# Reading a minibinder interface on a bifunctional folate synthesis protein

The surface covered by the binder combined a short helix, nearby strand residues and exposed loops, one of them rich in proline and other hydrophobic residues. It belonged to a bifunctional folate synthesis protein from Bacillota, and a 94-residue minibinder lay against it with two helices. Binding was never measured; every structure and effect described here was computed.

Target sequence: MDKIEIKNLEIFANHGVFPEENILGQKFVISATLYTDTRKAGLTDELTASIHYGEVSHMITKFTKEHTYKLLEALAENLCQMLLQELPLLKMITLRVEKPWAPVGLPLETVAVEITRGWHTAYVAFGSNLGDKKKFLDDGIQGLRTTPSCEVEAVSEYLVTEPYGDVEQDEFLNGVLKLRTLLTPEELLDRLHELEAAANRERIIHWGPRTLDLDILFYDNEIIDTPDLHIPHIDMENRDFVLKPMDEIAPYYRHPVLNKTIHQLLNELLAKDNQ

Starting binder: GDEEDLSEEDREKLRAYRAKAVKTLFGLQARMFYEQAKLYGSLEEAQEALDRLVARLREQLQEDVRRYDLGFLPDWFEELVEEMRRTLREIWAQ

The predicted pose of the binder on its target:
Amino acid sequence: MDKIEIKNLEIFANHGVFPEENILGQKFVISATLYTDTRKAGLTDELTASIHYGEVSHMITKFTKEHTYKLLEALAENLCQMLLQELPLLKMITLRVEKPWAPVGLPLETVAVEITRGWHTAYVAFGSNLGDKKKFLDDGIQGLRTTPSCEVEAVSEYLVTEPYGDVEQDEFLNGVLKLRTLLTPEELLDRLHELEAAANRERIIHWGPRTLDLDILFYDNEIIDTPDLHIPHIDMENRDFVLKPMDEIAPYYRHPVLNKTIHQLLNELLAKDNQ
Amino acid sequence: GDEEDLSEEDREKLRAYRAKAVKTLFGLQARMFYEQAKLYGSLEEAQEALDRLVARLREQLQEDVRRYDLGFLPDWFEELVEEMRRTLREIWAQ
Repeated sequence: MDKIEIKNLEIFANHGVFPEENILGQKFVISATLYTDTRKAGLTDELTASIHYGEVSHMITKFTKEHTYKLLEALAENLCQMLLQELPLLKMITLRVEKPWAPVGLPLETVAVEITRGWHTAYVAFGSNLGDKKKFLDDGIQGLRTTPSCEVEAVSEYLVTEPYGDVEQDEFLNGVLKLRTLLTPEELLDRLHELEAAANRERIIHWGPRTLDLDILFYDNEIIDTPDLHIPHIDMENRDFVLKPMDEIAPYYRHPVLNKTIHQLLNELLAKDNQ
Repeated sequence: GDEEDLSEEDREKLRAYRAKAVKTLFGLQARMFYEQAKLYGSLEEAQEALDRLVARLREQLQEDVRRYDLGFLPDWFEELVEEMRRTLREIWAQ
């Protein structure tokens, strides 16, 4: 991936765990590697097709001076988040924060924290089968839209799924959404759980069936199988209420385990059901 | 706040406050060095590390003096350096 580099930007700021550091300040040295597609800018010579490294340097300087953190990790994390949120063309950043004058009482050249952060693509399935189903889904989606580290890029139509055979179940509303996120898979799962819990607290009855289900279907092309998290989502290839809305918004997305597109998986499922 | 808006009396108070903070922070670093001094393999190795630390602290102090208008390099710094050298020898004499 193409990159733009800002090397060894010197900034005087007050980060540190000692009160004296917060009072005095010291020099920090920040390097940023901005991962972005540079080809269009190179072919067109248009400034708007690129990331303005002069502007980024001023943004880093301003942010670093206007905030005070105890830890270099906190400065680095918040800088990365700010830059990724403010710069539409920025896909990923590697940020190195050095503290050459760190008061450690030992001879050393510098202390540094270096992190890499970027936007990830996730697909999330949602469902509701109790109460005001549309309201719960709308509220859950809005909860993601208002999450600072998330951007909802597409939402499927809501799919009404009728009960089979056993006649006393209410109908379901299902759908999927495409999410751009700075959250890790585990952080995203935690956020989805918070939104589910919020939906359950709005019920009239203190106990009862869940009113909102939110499931991670995919997170980039990652394969995760831990006690608490399974990505891609288990059994999704057998669920038409997942595949149909996924086909609506991402028919050519390739399942990283099954090595088939969503559209292929849906057609295979529908062929089975018709027999 | 904006320092340019301070009275001359208040600027002097701020300068004294910062000078005290510099001295305190350098004293903390000296103490942290003493706590690590016996991890070196010999007094000679510890003295070499101290010389490098002192050089580093002197550069930092020179920057602080310029930035906060503390005047010339303060006498307490060389007194601290002498104290650190003496204290290191005492640690190794035990």

Each variant carried one mutation and was compared with the running best, initially the starting binder.

## Y17S

Tyr17, in the binder's first helix, packed against the target's Ile23. Replacing it with serine was predicted to diminish binding. Ser17 only grazed Ile23, and binder Leu25 lost its contact with target Phe18. A small polar residue with modest helix propensity may have suited this spot poorly.

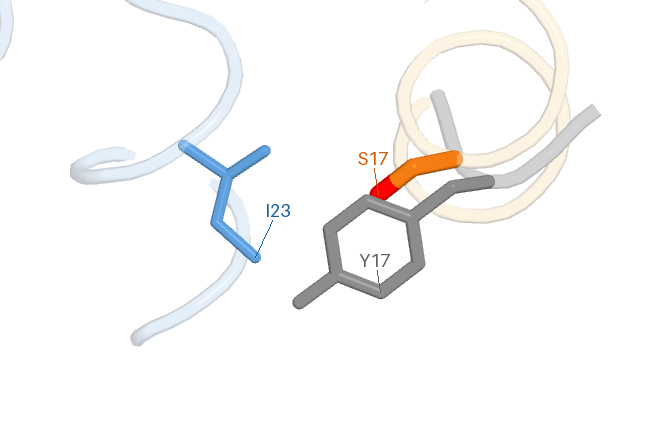
Y17S beside target Ile23, with the old side chain in gray, the new one in orange and target residues in blue. The close-ups each come from a single predicted structure, whose polar contacts are dashed; the description keeps to bonds found in a majority of the models.

## Q60H

In the second helix, the binder's Gln60 rested on target Trp101. The calculation disfavored histidine here. His60 touched both Pro100 and Trp101 of the target, but the binder shifted, and its Arg18 and Ala21 lost contacts with the target's helix. The rigid ring perhaps fitted only at the expense of packing elsewhere.

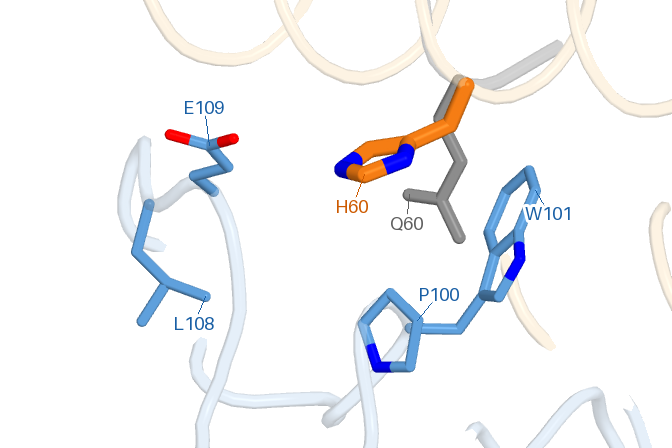
Q60H with target Pro100, Trp101, Leu108 and Glu109, the old binder superimposed on the new pose.

## R18P

The binder's Arg18 lay against target Leu24 from the first helix. Proline in its place was predicted to be damaging. The pose changed, bringing Pro18 onto the target's Phe12 and Trp101. Proline lacks the backbone NH needed for helical hydrogen bonding, so distortion of the helix was a plausible cause.

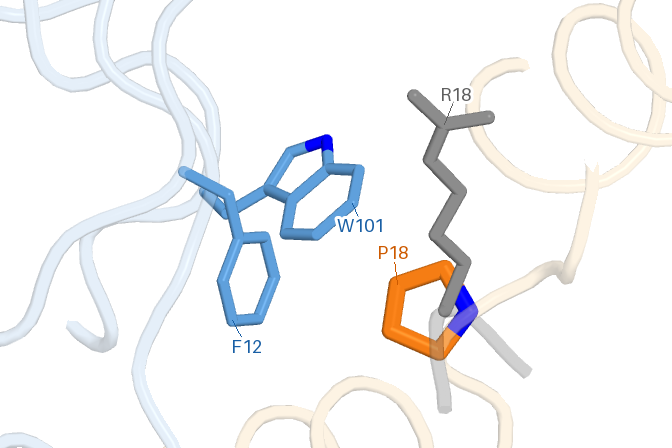
R18P with target Phe12 and Trp101, the old binder overlaid on the new pose.

## R67K

Arg67, on the binder's second helix, packed against target Phe12. Swapping it for lysine was predicted to diminish binding. Lys67 found no stable contact on the target. Since the charge was unchanged, the loss probably reflected shape: arginine reaches farther, and its flat guanidinium group can lie against an aromatic ring.

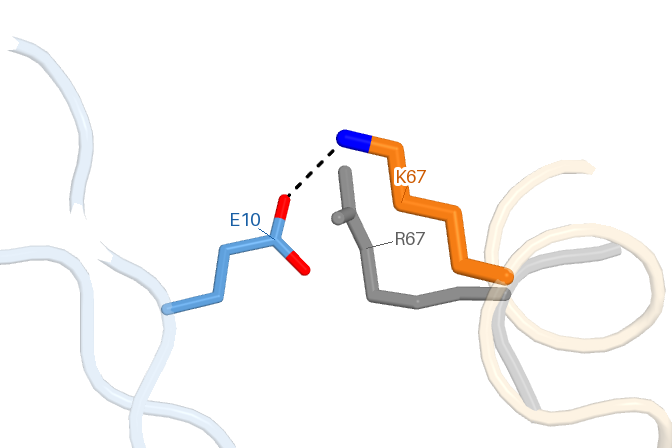
R67K near target Glu10, with the old binder superimposed on the new pose.

## R18Q

This variant put glutamine in place of the binder's Arg18, which leaned on target Leu24. It was disfavored by the calculation. Gln18 scarcely reached Leu24, and the other contacts held. Glutamine is comfortable in helices, which suggested that arginine's long side chain was useful for covering the leucine.

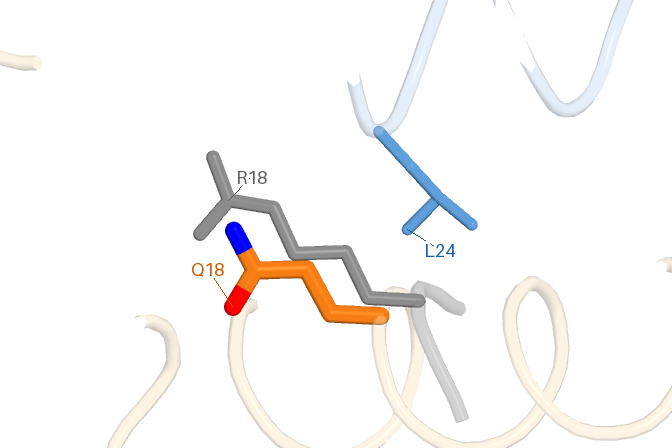
R18Q beside target Leu24.

## M32Y

From the first helix, binder Met32 contacted the target's Phe18 and Val104. A tyrosine there was predicted to be damaging. Tyr32 kept both partners and added target Pro103, while binder Glu59 came off target Trp101. Flexible methionine may have fitted between these loops more easily than a stiff ring, although the contacts did not settle the matter.

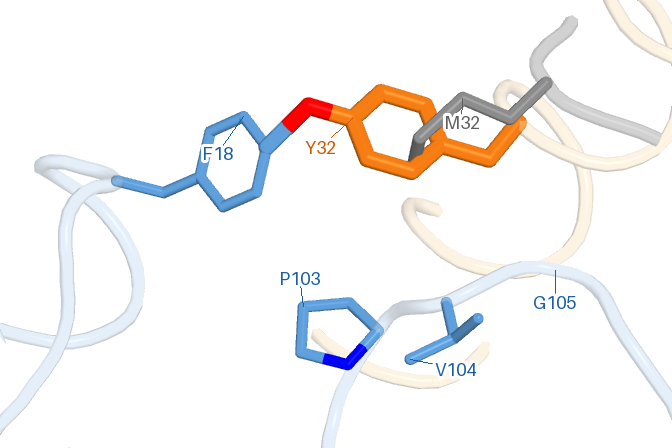
M32Y among target Phe18, Pro103, Val104 and Gly105.

## Y68H

The binder's Tyr68, in the second helix, both packed on target Leu24 and hydrogen-bonded to its backbone. Histidine was predicted to diminish binding severely. Both interactions disappeared, the binder moved, and His68 merely brushed target Glu10. The shorter ring presumably could not replace a side chain that offered hydrophobic cover and a well-placed hydroxyl at once.

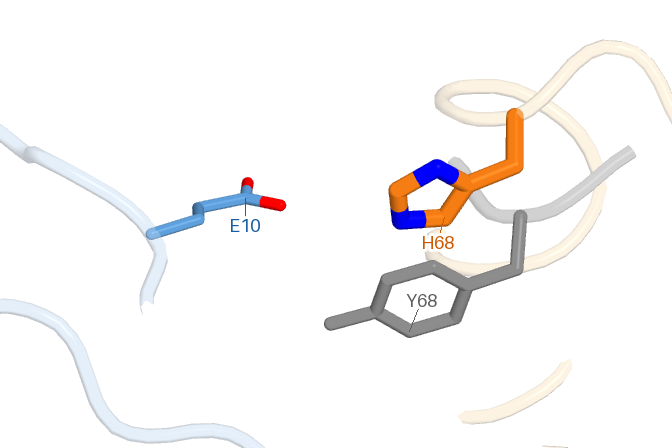
Y68H near target Glu10, with the old binder laid over the new pose.

## R56Y

Arg56, in the binder's second helix, hydrogen-bonded to the backbone of target Pro100, Ala102 and Leu108 and packed on Trp101. The calculation strongly disfavored tyrosine at this position. Tyr56 retained the Trp101 packing and the Pro100 bond but lost the rest. A guanidinium group can donate to several backbone carbonyls together, which a hydroxyl cannot, and that likely explained the size of the drop.

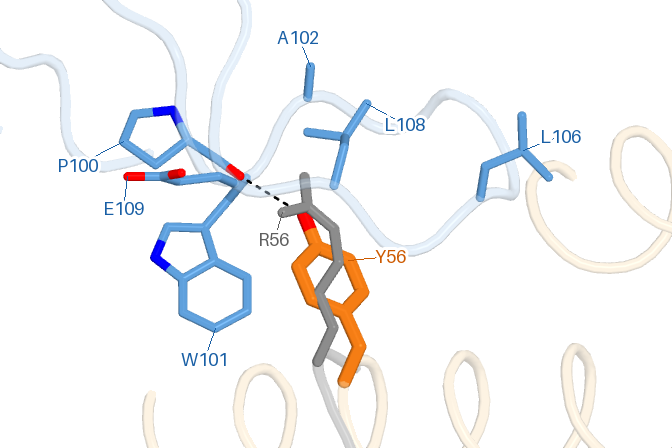
R56Y with target Pro100, Trp101, Ala102, Leu106, Leu108 and Glu109.

## E63S

Glu63 sat in the binder's second helix without a consistent target contact. Changing it to serine was predicted to be highly damaging. Ser63 just grazed target Phe12. Farther away, some contacts formed, but binder Leu25 lost the target's Phe18 and Pro103. The local contacts did not explain so large an effect; a less stable helix was one possibility.

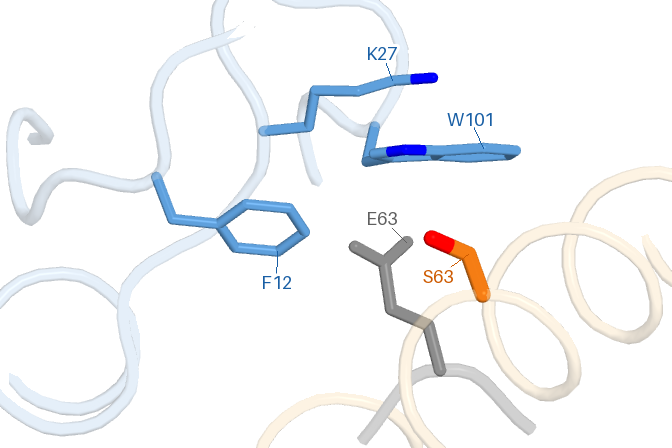
E63S with target Phe12, Lys27 and Trp101.

## Y17I

Here isoleucine replaced the binder's Tyr17, which packed on target Ile23. The mutation was predicted to boost binding, and this variant became the running best. Ile17 itself touched Ile23 only lightly. The gains came at target Gly105, where binder Gln29 made a backbone hydrogen bond and binder Met32 added packing.

Serine had also loosened the Ile23 contact, with the opposite outcome, so that contact alone could not explain either result. A compact hydrophobic residue may have let the first helix settle better.

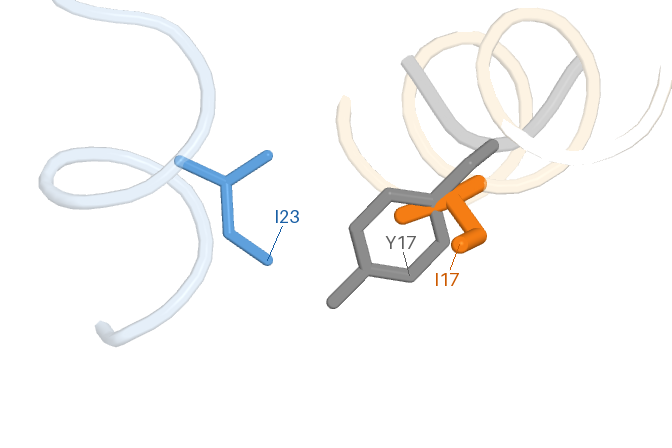
Y17I beside target Ile23.

## Q29N

On the Y17I background, first-helix residue Gln29 packed on the target's Pro103 and Gly105 and hydrogen-bonded to the Gly105 backbone. Shortening it to asparagine was disfavored by the calculation. Asn29 bonded to the backbone of both target Val104 and Gly105, yet the binder lost contacts with the target's Phe18, Glu20 and Leu24. The shorter side chain may have drawn the helix toward one loop and away from its other partners.

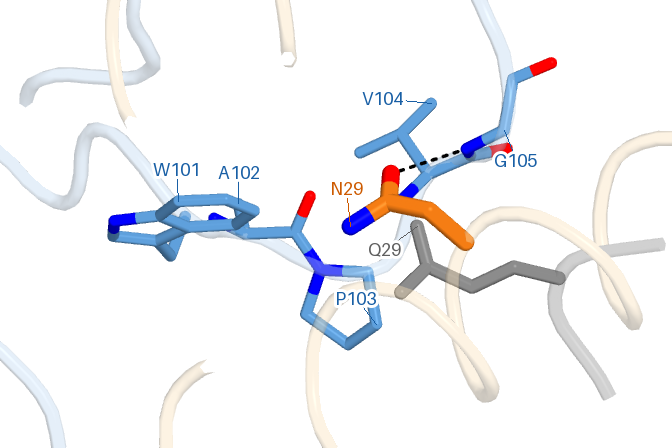
Q29N with target Trp101, Ala102, Pro103, Val104 and Gly105.

## Y40V

Tyr40, in a binder loop, made only glancing contact with target Leu106 and Pro107. Valine there was predicted to diminish binding. Val40 had no lasting contact with the target, and binder Met32 lost its packing on target Gly105. The larger ring may have helped shield this edge of the interface.

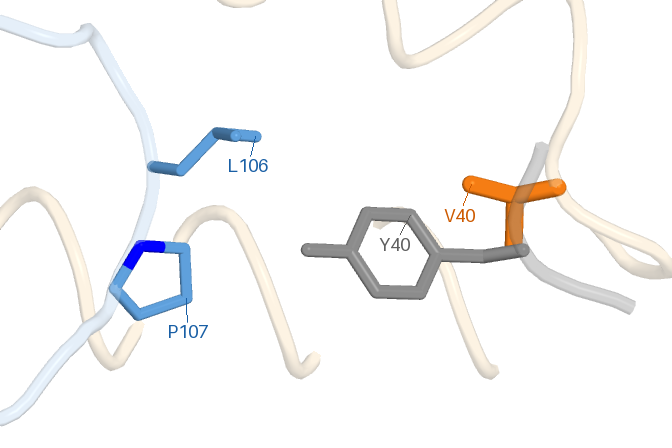
Y40V near target Leu106 and Pro107.

## A21E

The binder's Ala21, in the first helix, fitted against target Glu20 and Leu24. The calculation weighed heavily against glutamate. The new side chain packed on the target's Ile23 and Leu24 but brought its negative charge close to Glu20, and binder Gln29 lost its hydrogen bond to target Gly105. Charge repulsion, perhaps worsened by crowding, was the likely cause.

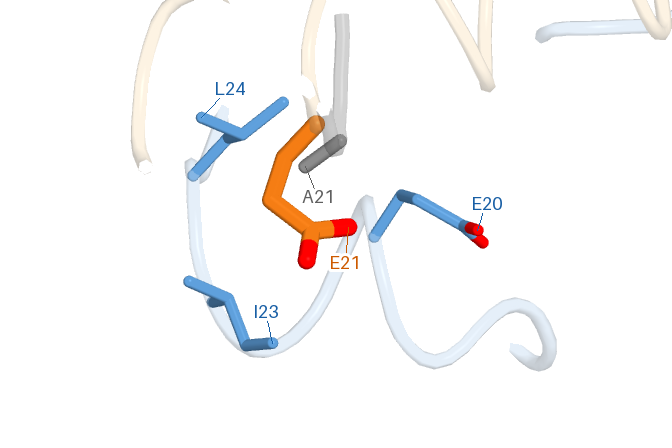
A21E with target Glu20, Ile23 and Leu24.

## D64L

Asp64, in the binder's second helix, had no regular partner on the target. Leucine was predicted to be advantageous, and the mutation was carried forward alongside Y17I. Leu64 packed on target Leu24, joining the binder's Arg18, Ala21, Val22 and Tyr68 around it, although binder Met32 lost target Phe18. Better burial of Leu24 probably helped, as may leucine's greater helix propensity.

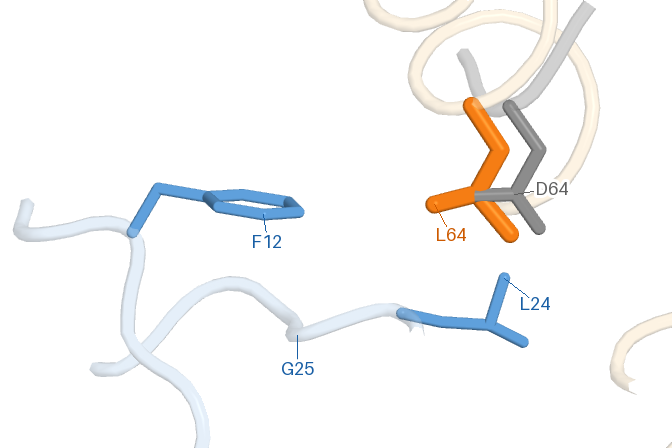
D64L with target Phe12, Leu24 and Gly25.

## What this target wants from a binder

The best design overall combined Y17I and D64L. It was predicted to bind better than the starting binder, and its interface was modelled with confidence.

Final binder: GDEEDLSEEDREKLRAIRAKAVKTLFGLQARMFYEQAKLYGSLEEAQEALDRLVARLREQLQELVRRYDLGFLPDWFEELVEEMRRTLREIWAQ

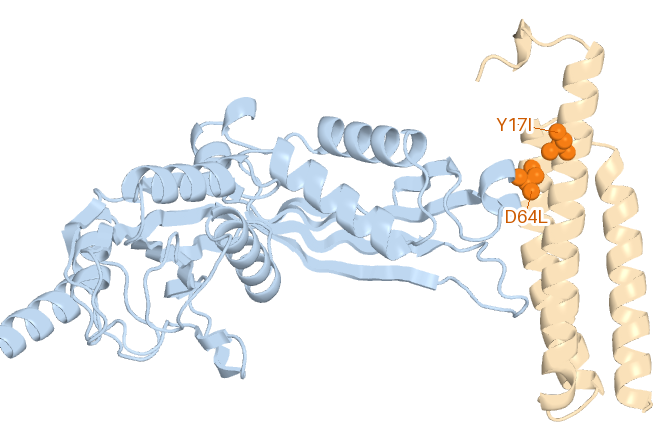
The final complex, with the target in pale blue, the binder in pale orange and the Y17I and D64L side chains as orange spheres.

The predictions favored enclosing target Leu24 with the binder's long Arg18, nonpolar Val22 and Leu64, and Tyr68, which also bonded to its backbone. Nearby, they preferred small, uncharged alanine at binder position 21 and isoleucine at 17.

Along the target loop from Pro100 to Leu108, they favored binder Arg56 as a multiple hydrogen-bond donor, glutamine at 29 and 60, flexible methionine at 32 and tyrosine at 40. Binder Leu25 and Leu28 covered target Phe18, though neither was varied. Target Phe12 was best served by binder Arg67, with Glu63 also packing there and on target Trp101 in the final model.

The calculations argued most strongly against negative charge beside target Glu20, replacing binder Arg56 or Tyr68, and serine at binder position 63. They also disfavored proline in the first helix, and extra local contacts that came at the cost of packing elsewhere.